# Editing a minibinder against PhnH

The target was alpha-D-ribose 1-methylphosphonate 5-triphosphate synthase subunit PhnH, from Pseudomonadota.

Target sequence: MNSDILKGGFANVPVESAHAFRDIMNVMAKPGEIREVAGAMPPAPLSIAAGVTLLTLCDPETPVFLAECTDTKDVRDWIAFHIGAPISNKADAMFAVGTWATLAPIEEFAIGTSEYPDRSATLIVACDTLESTGAVLRGPGIKTTTHLSLPETRAFQQNAALFPLGLDFLFTAGNRIAAVPRTTKVETS

Starting binder: MKKKFKGKRLIFEILKRLVSEVFEIIEDKDDDDDDDREDEYDDLFDFLEEKYFKFMQRFRKRRR

Folding the sequences together gives this model.
């Protein structure tokens, strides 16, 4: 009954993962821009975009935190088979997966150090929808302003204030992905 | 030997650093709206994607 665990990764791994990596580079470079990604069929409750992100960015050297809503046997087995990343607590995680509510408190994730600010967690946030509406985004990679449907604004404002330290966020809904890196300033609309 | 891992973690960490440092400069001076920023970074993204692709090709072959 778990043949889905052995499937659902990329079919042509080097080609499809490189395509996905380019999409992820683009959303990181253009915060708030929503892109579609493809190639993964992970077990529920992981979305396609969350699965693509994990397959593309994670490996045996990248510990992953699974929030309680995503911490199922099927998800653990799928990650072990296709990725090999260890499952860890928040403090050791380079990547985390969950809904906004189940990732809280986000202050427990590593925010990097002055010497290595890039040694911070990237949070893969599961969302019901993802729209170019709501919160106002400004900062690097944004011409003037743009919009993204964020779960709140205060946490991202607090995160940006930690710069050069901080967390980076990838928001996923279905096959859609967008990013809010630590450099992005977030305001209510 | 702590530098033997040149995987996708390293490539992504490089991206995170570039986003923090390179794009900050671009925001600084953007009053003309006909700017195609995607073209300015295409060479960098091509480079990083190619490194990623070649890493993944080697990863696939380890099975044999």
């Amino acid at each position: 009954m778990n043949s889905d665990i052995l499937k659902g990764g990329f079919a042509n791994v080097p080609v499809e993962s490189a395509h996905a990596f380019r999409d992820i580079m683009n959303v990181m470079a253009k915060p708030g821009e929503i892109r579609e990604v493809a190639g993964a069929m992970p077990p529920a409750p992981l979305s396609i975009a969350a699965g693509v992100t994990l397959l593309t960015l994670c490996d045996p050297e990248t510990p992953v935190f699974l929030a309680e809503c995503t911490d199922t046997k099927d998800v653990r087995d799928w990650i072990a088979f296709h990725i090999g990343a260890p499952i860890s607590n928040k403090a050791d995680a380079m990547f985390a997966v969950g809904t906004w509510a189940t990732l809280a408190p986000i202050e427990e994730f590593a925010i990097g150090t002055s010497e290595y600010p890039d040694r911070s967690a990237t949070l893969i946030v599961a969302c019901d929808t993802l729209e170019s509406t709501g919160a106002v985004l400004r900062g690097p990679g944004i011409k003037t302003t743009t919009h993204l449907s964020l779960p709140e604004t205060r946490a991202f404002q607090q995160n940006a204030a930690l710069f050069p330290l901080g967390l980076d966020f990838l928001f996923t809904a279905g096959n859609r992905i967008a990013a809010v890196p630590r450099t992005t300033k977030v305001e209510t609309s | 030997m702590k530098k033997k891992f040149k995987g996708k973690r390293l490539i992504f960490e490089i991206l995170k650093r570039l986003v923090s440092e390179v794009f900050e400069i671009i925001e600084d001076k953007d009053d003309d709206d006909d700017d195609d920023r995607e073209d300015e970074y295409d060479d960098l993204f091509d480079f990083l994607e190619e490194k990623y692709f070649k890493f993944m090709q080697r990863f696939r072959k380890r099975r044999r």

All structures and effects here were computed, and none has been confirmed by experiment.

## The connecting loop and the flanking helices

Relative to the parent sequence, the binder edit D33H did not appreciably alter the predicted association. D33, in the loop between the binder's helices, had no stable partner, and histidine only grazed target K143.

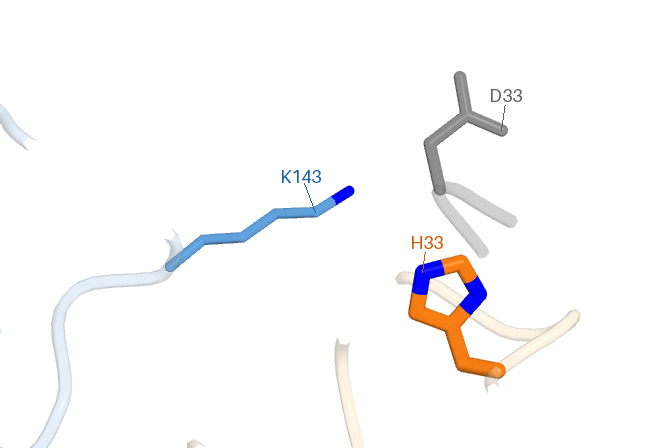
D33H near target K143, with the old binder overlaid on the new pose, the old side chain gray, the new one orange and target residues blue. The close-ups each come from a single predicted structure, whose polar contacts are dashed; the text goes by what most predictions agree on, which may be fewer bonds.

In the presence of E38K and Y52Q, both in the second helix, predicted binding appeared diminished. Binder E38 had formed a salt bridge with target K30, which lysine could not replace. Binder Y52 had lain against target S17, A18, F21 and T56. Glutamine kept the hydrogen bond to the T56 backbone and added one to S17, but packed only against F21. Losing the ring, reversing the charge or both may have been responsible, and neither edit was kept.

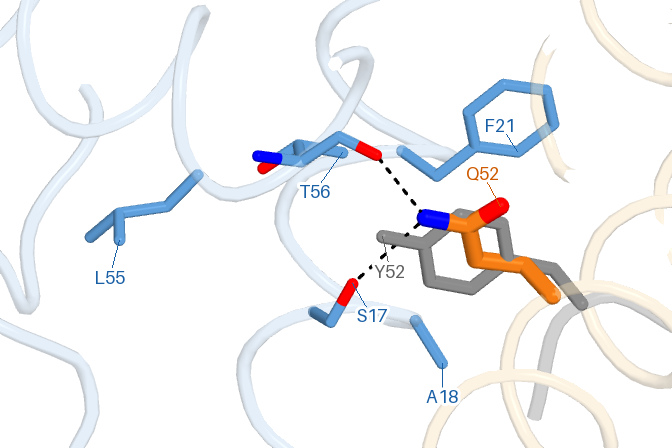
Y52Q beside target S17, A18, F21, L55 and T56.

With E27R, in the first helix, the modelled binder gripped the target about as well as before. Both side chains rested on target P140, which has no charge to favor one over the other.

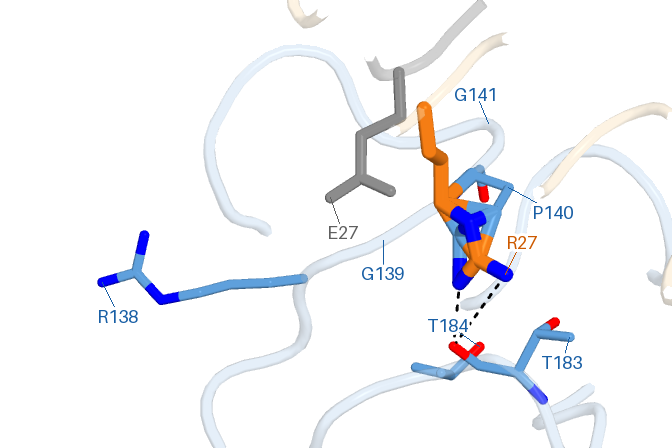
E27R near target R138, P140, G141 and T183.

After the loop edit D33T, predicted affinity held. Neither aspartate nor threonine made lasting contact with the target.

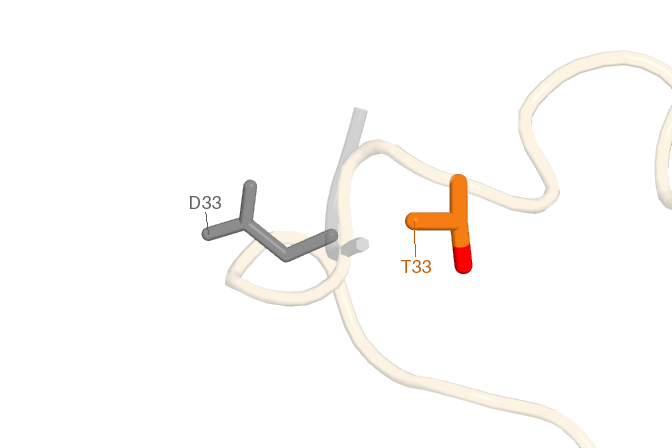
D33T, with the old binder overlaid on the new pose and no target residue close enough to draw.

Relative to the parent sequence, F45E and Y52R together greatly weakened the predicted association. Binder F45 had covered target M25, N26 and A29, while Y52 had covered the patch around target F21. The variant could not be placed reliably, so its contacts are unknown. Charged groups are costly to bury against largely nonpolar surfaces, a plausible explanation, though neither edit could be blamed individually. Both were dropped.

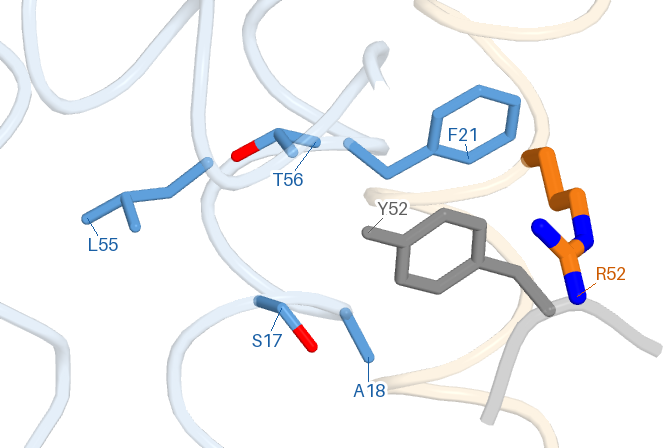
Y52R, with the variant overlaid on the earlier pose, beside target S17, A18, F21, L55 and T56.

## Around the rim of the interface

In the presence of R9K, computed binding appeared unaffected. Binder R9, in the first helix, had touched target T62 and M94 and sat close to the like-charged target R119. Lysine retained only the M94 contact, perhaps trading a little packing for less repulsion.

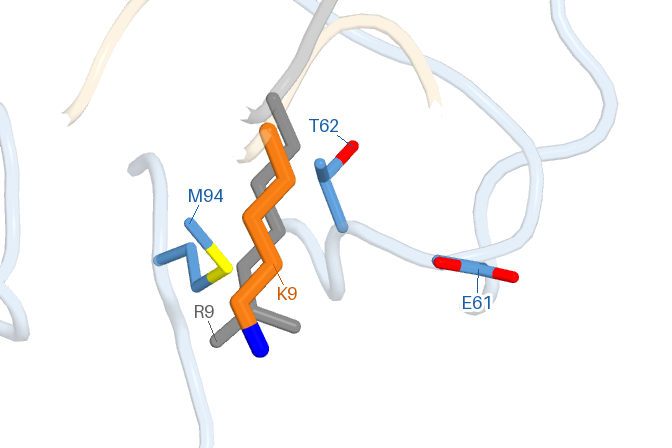
R9K beside target E61, T62 and M94.

With F23H and E38Q, the predicted grip stayed about the same. Binder F23, in the first helix, had packed against target A29 and P140. Histidine touched target P31, P140 and T183 and hydrogen-bonded to T183 and the A29 backbone. Binder Q38 gave up the salt bridge to target K30. That bridge was apparently dispensable here, although the histidine's new bonds may have offset its loss. The parent sequence stayed unchanged.

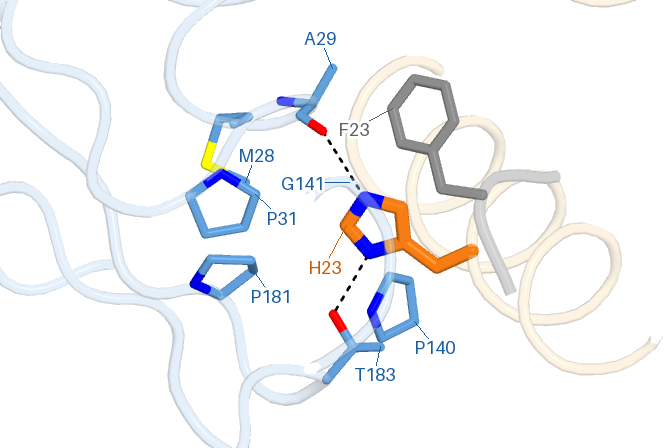
F23H among target A29, P31, P140 and T183.

Following R37Y, in the second helix, predicted affinity held. Arginine had only brushed target G141 and K143, and tyrosine found no stable contact, so little was exchanged.

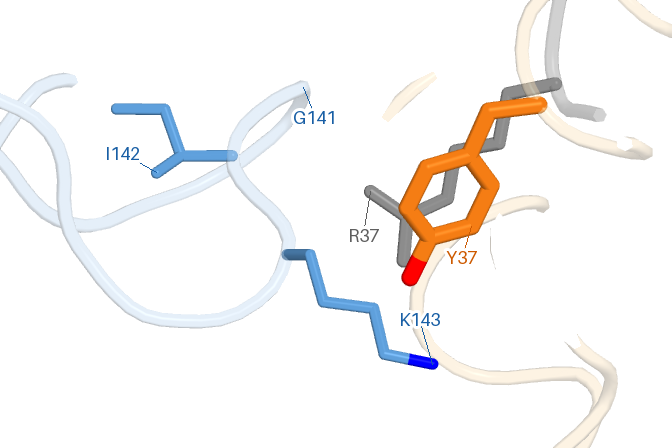
R37Y near target G141, I142 and K143.

Relative to the parent sequence, E13F left the modelled association essentially unchanged. Binder E13, in the first helix, had been close to the similarly negative target D118, and phenylalanine packed against that residue instead. Relieving the repulsion might have helped, but an aspartate offers a ring little hydrophobic surface, and binder K16 also lost its hydrogen bond to the D118 backbone.

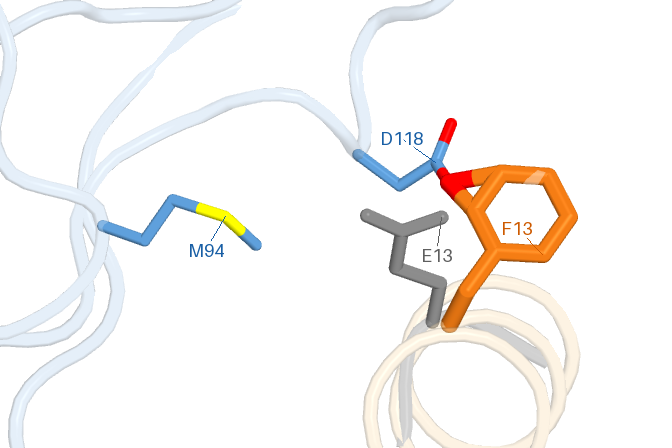
E13F beside target M94 and D118.

## The loop and the P140 edge

In the presence of D32E, predicted binding appeared unaffected. This binder loop residue had no consistent target partner, and lengthening the acidic side chain did not give it one.

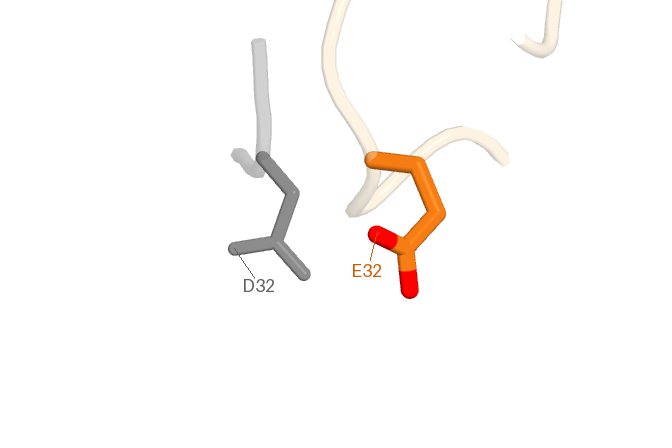
D32E, with the old binder overlaid on the new pose and no target residue close enough to draw.

With D32T, the modelled binder held on about equally well. Threonine also stayed clear of the target, suggesting that the charge here contributed little.

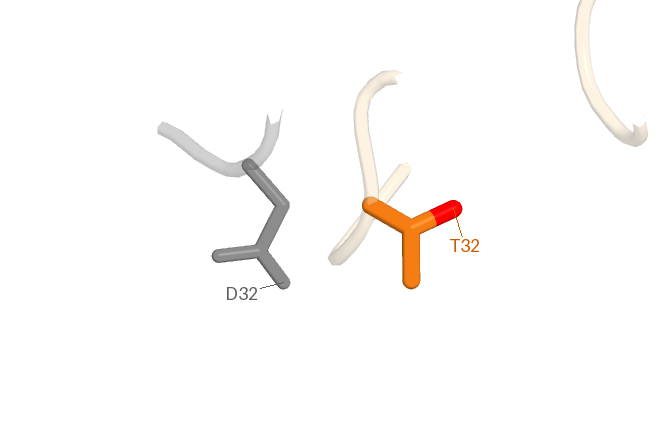
D32T, with no target residue close enough to draw.

When E27A was introduced, computed affinity held. Alanine lost the contact that glutamate had made with target P140, so that contact was probably worth little.

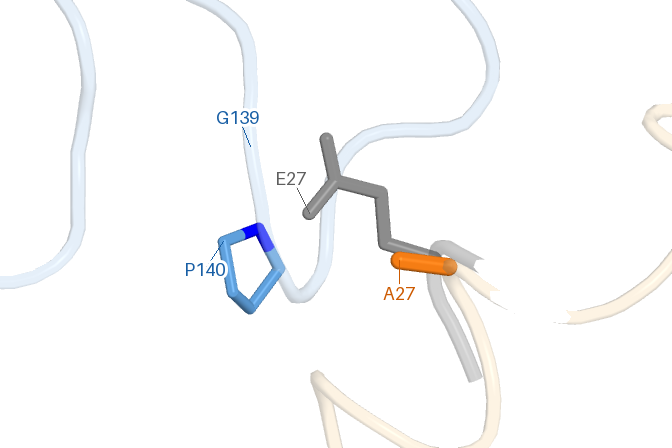
E27A near target G139 and P140.

Relative to the parent sequence, E27Y made no real difference to the predicted association. Tyrosine leaned on target P140 as glutamate had. Aromatic rings often pack well against proline, but this one brought no evident benefit, and the starting binder remained the parent sequence.

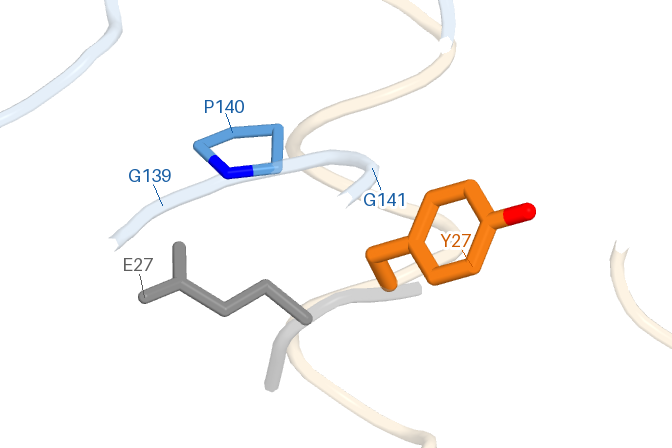
E27Y near target G139, P140 and G141.

## The methionine patch and its surroundings

In the presence of K16Y, predicted binding appeared greatly enhanced. Binder K16, in the first helix, had hydrogen-bonded to target S120 and the backbones of D118 and S120. It had also formed a salt bridge with target D168, while sitting near the like-charged R182. Tyrosine instead packed against target M25 and M28, whose flexible, nonpolar side chains suit an aromatic ring.

The neighboring contacts shifted too. Binder R9 took over the backbone hydrogen bonds to target D118 and S120 and was no longer close to R119. Binder F12 exchanged target F95 for M25, and binder I11 left target F21. The gain probably came from covering the methionines while another residue preserved the backbone bonds. This variant became the parent sequence.

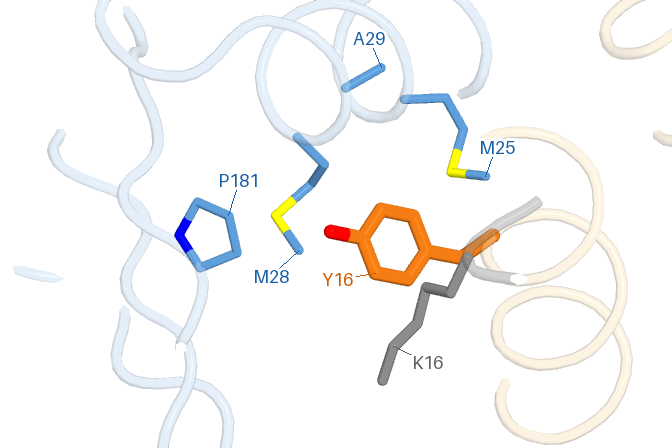
K16Y, with the old binder overlaid on the new pose, beside target M25, M28, A29 and P181.

With E27W added to that parent sequence, the modelled binder gripped the target far worse. In the K16Y background, binder E27 had hydrogen-bonded to the backbone of target G141. Tryptophan replaced that bond with packing against target G141, I142 and K143, while binder F59, at the far end of the interface, lost contact with target D59. Arginine, alanine and tyrosine had been tolerated at position 27 before K16Y, so the shifted pose may have accommodated a bulky ring poorly. The contacts did not settle the cause, and the edit was dropped.

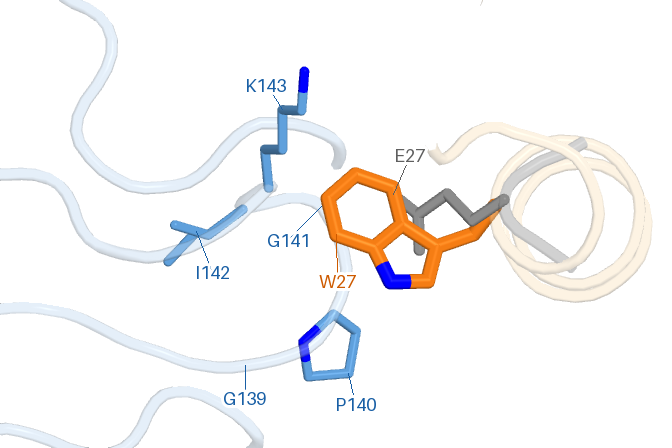
E27W beside target P140, G141, I142 and K143.

As a result of F23I and Y52W, predicted affinity increased. In the parent sequence, binder F23 had touched target A29, K30 and G141, whereas the smaller isoleucine settled against A29 and P140. Binder W52 kept tyrosine's packing on target S17, A18, F21 and T56, but hydrogen-bonded to S17 in place of the T56 backbone. Binder K8 picked up a bond to that backbone, and binder R37 replaced E27 as the partner of target G141, despite approaching the positive target K30. A broader ring at 52 and a snugger fit at 23 could each have helped, but their effects were not separated. Both edits were kept.

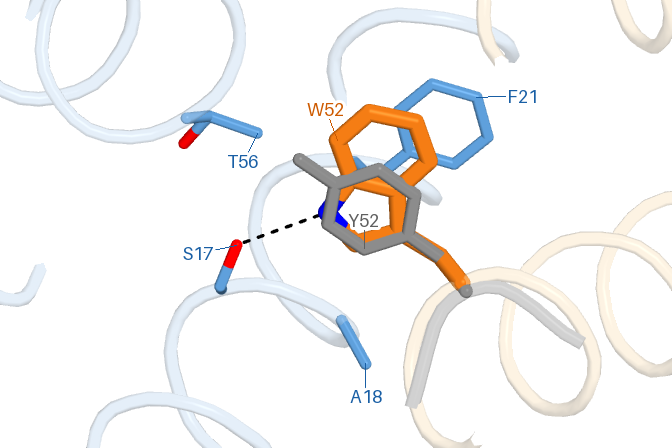
Y52W beside target S17, A18, F21 and T56.

## What the target favors

The best design carried K16Y, F23I and Y52W. It had a confidently modelled interface and was predicted to bind far better than the starting binder.

Final binder: MKKKFKGKRLIFEILYRLVSEVIEIIEDKDDDDDDDREDEYDDLFDFLEEKWFKFMQRFRKRRR

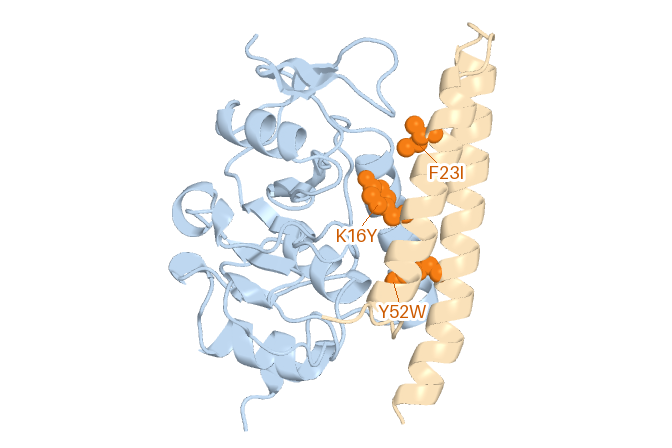
The final complex, with the target pale blue, the binder pale orange and the side chains that differ from the start shown as orange spheres.

The predictions favor nonpolar coverage of the target's helical face around F21, M25, M28 and A29. The clearest evidence was for tyrosine at binder position 16, against the methionines. A large aromatic at 52 and a compact hydrophobe at 23 were also favored, though only as a pair. Binder F12, L15, V19, F45 and L48 completed this surface, but none was tested alone.

Around that core, the final model used binder K8 to bond to the backbone of target L55, T56 and C58, and binder R9 to bond to that of D118 and S120. Binder D46 and E49 paired with target R22, and binder E38 with target K30. These contacts look reasonable to keep, although their individual value was not established.

The predictions argue against tryptophan at binder position 27 alongside Y16 and, from paired edits only, against replacing the rings at 45 and 52 with charged or polar side chains. The edits tried at binder positions 9, 13, 32, 33 and 37 made little predicted difference in the starting background.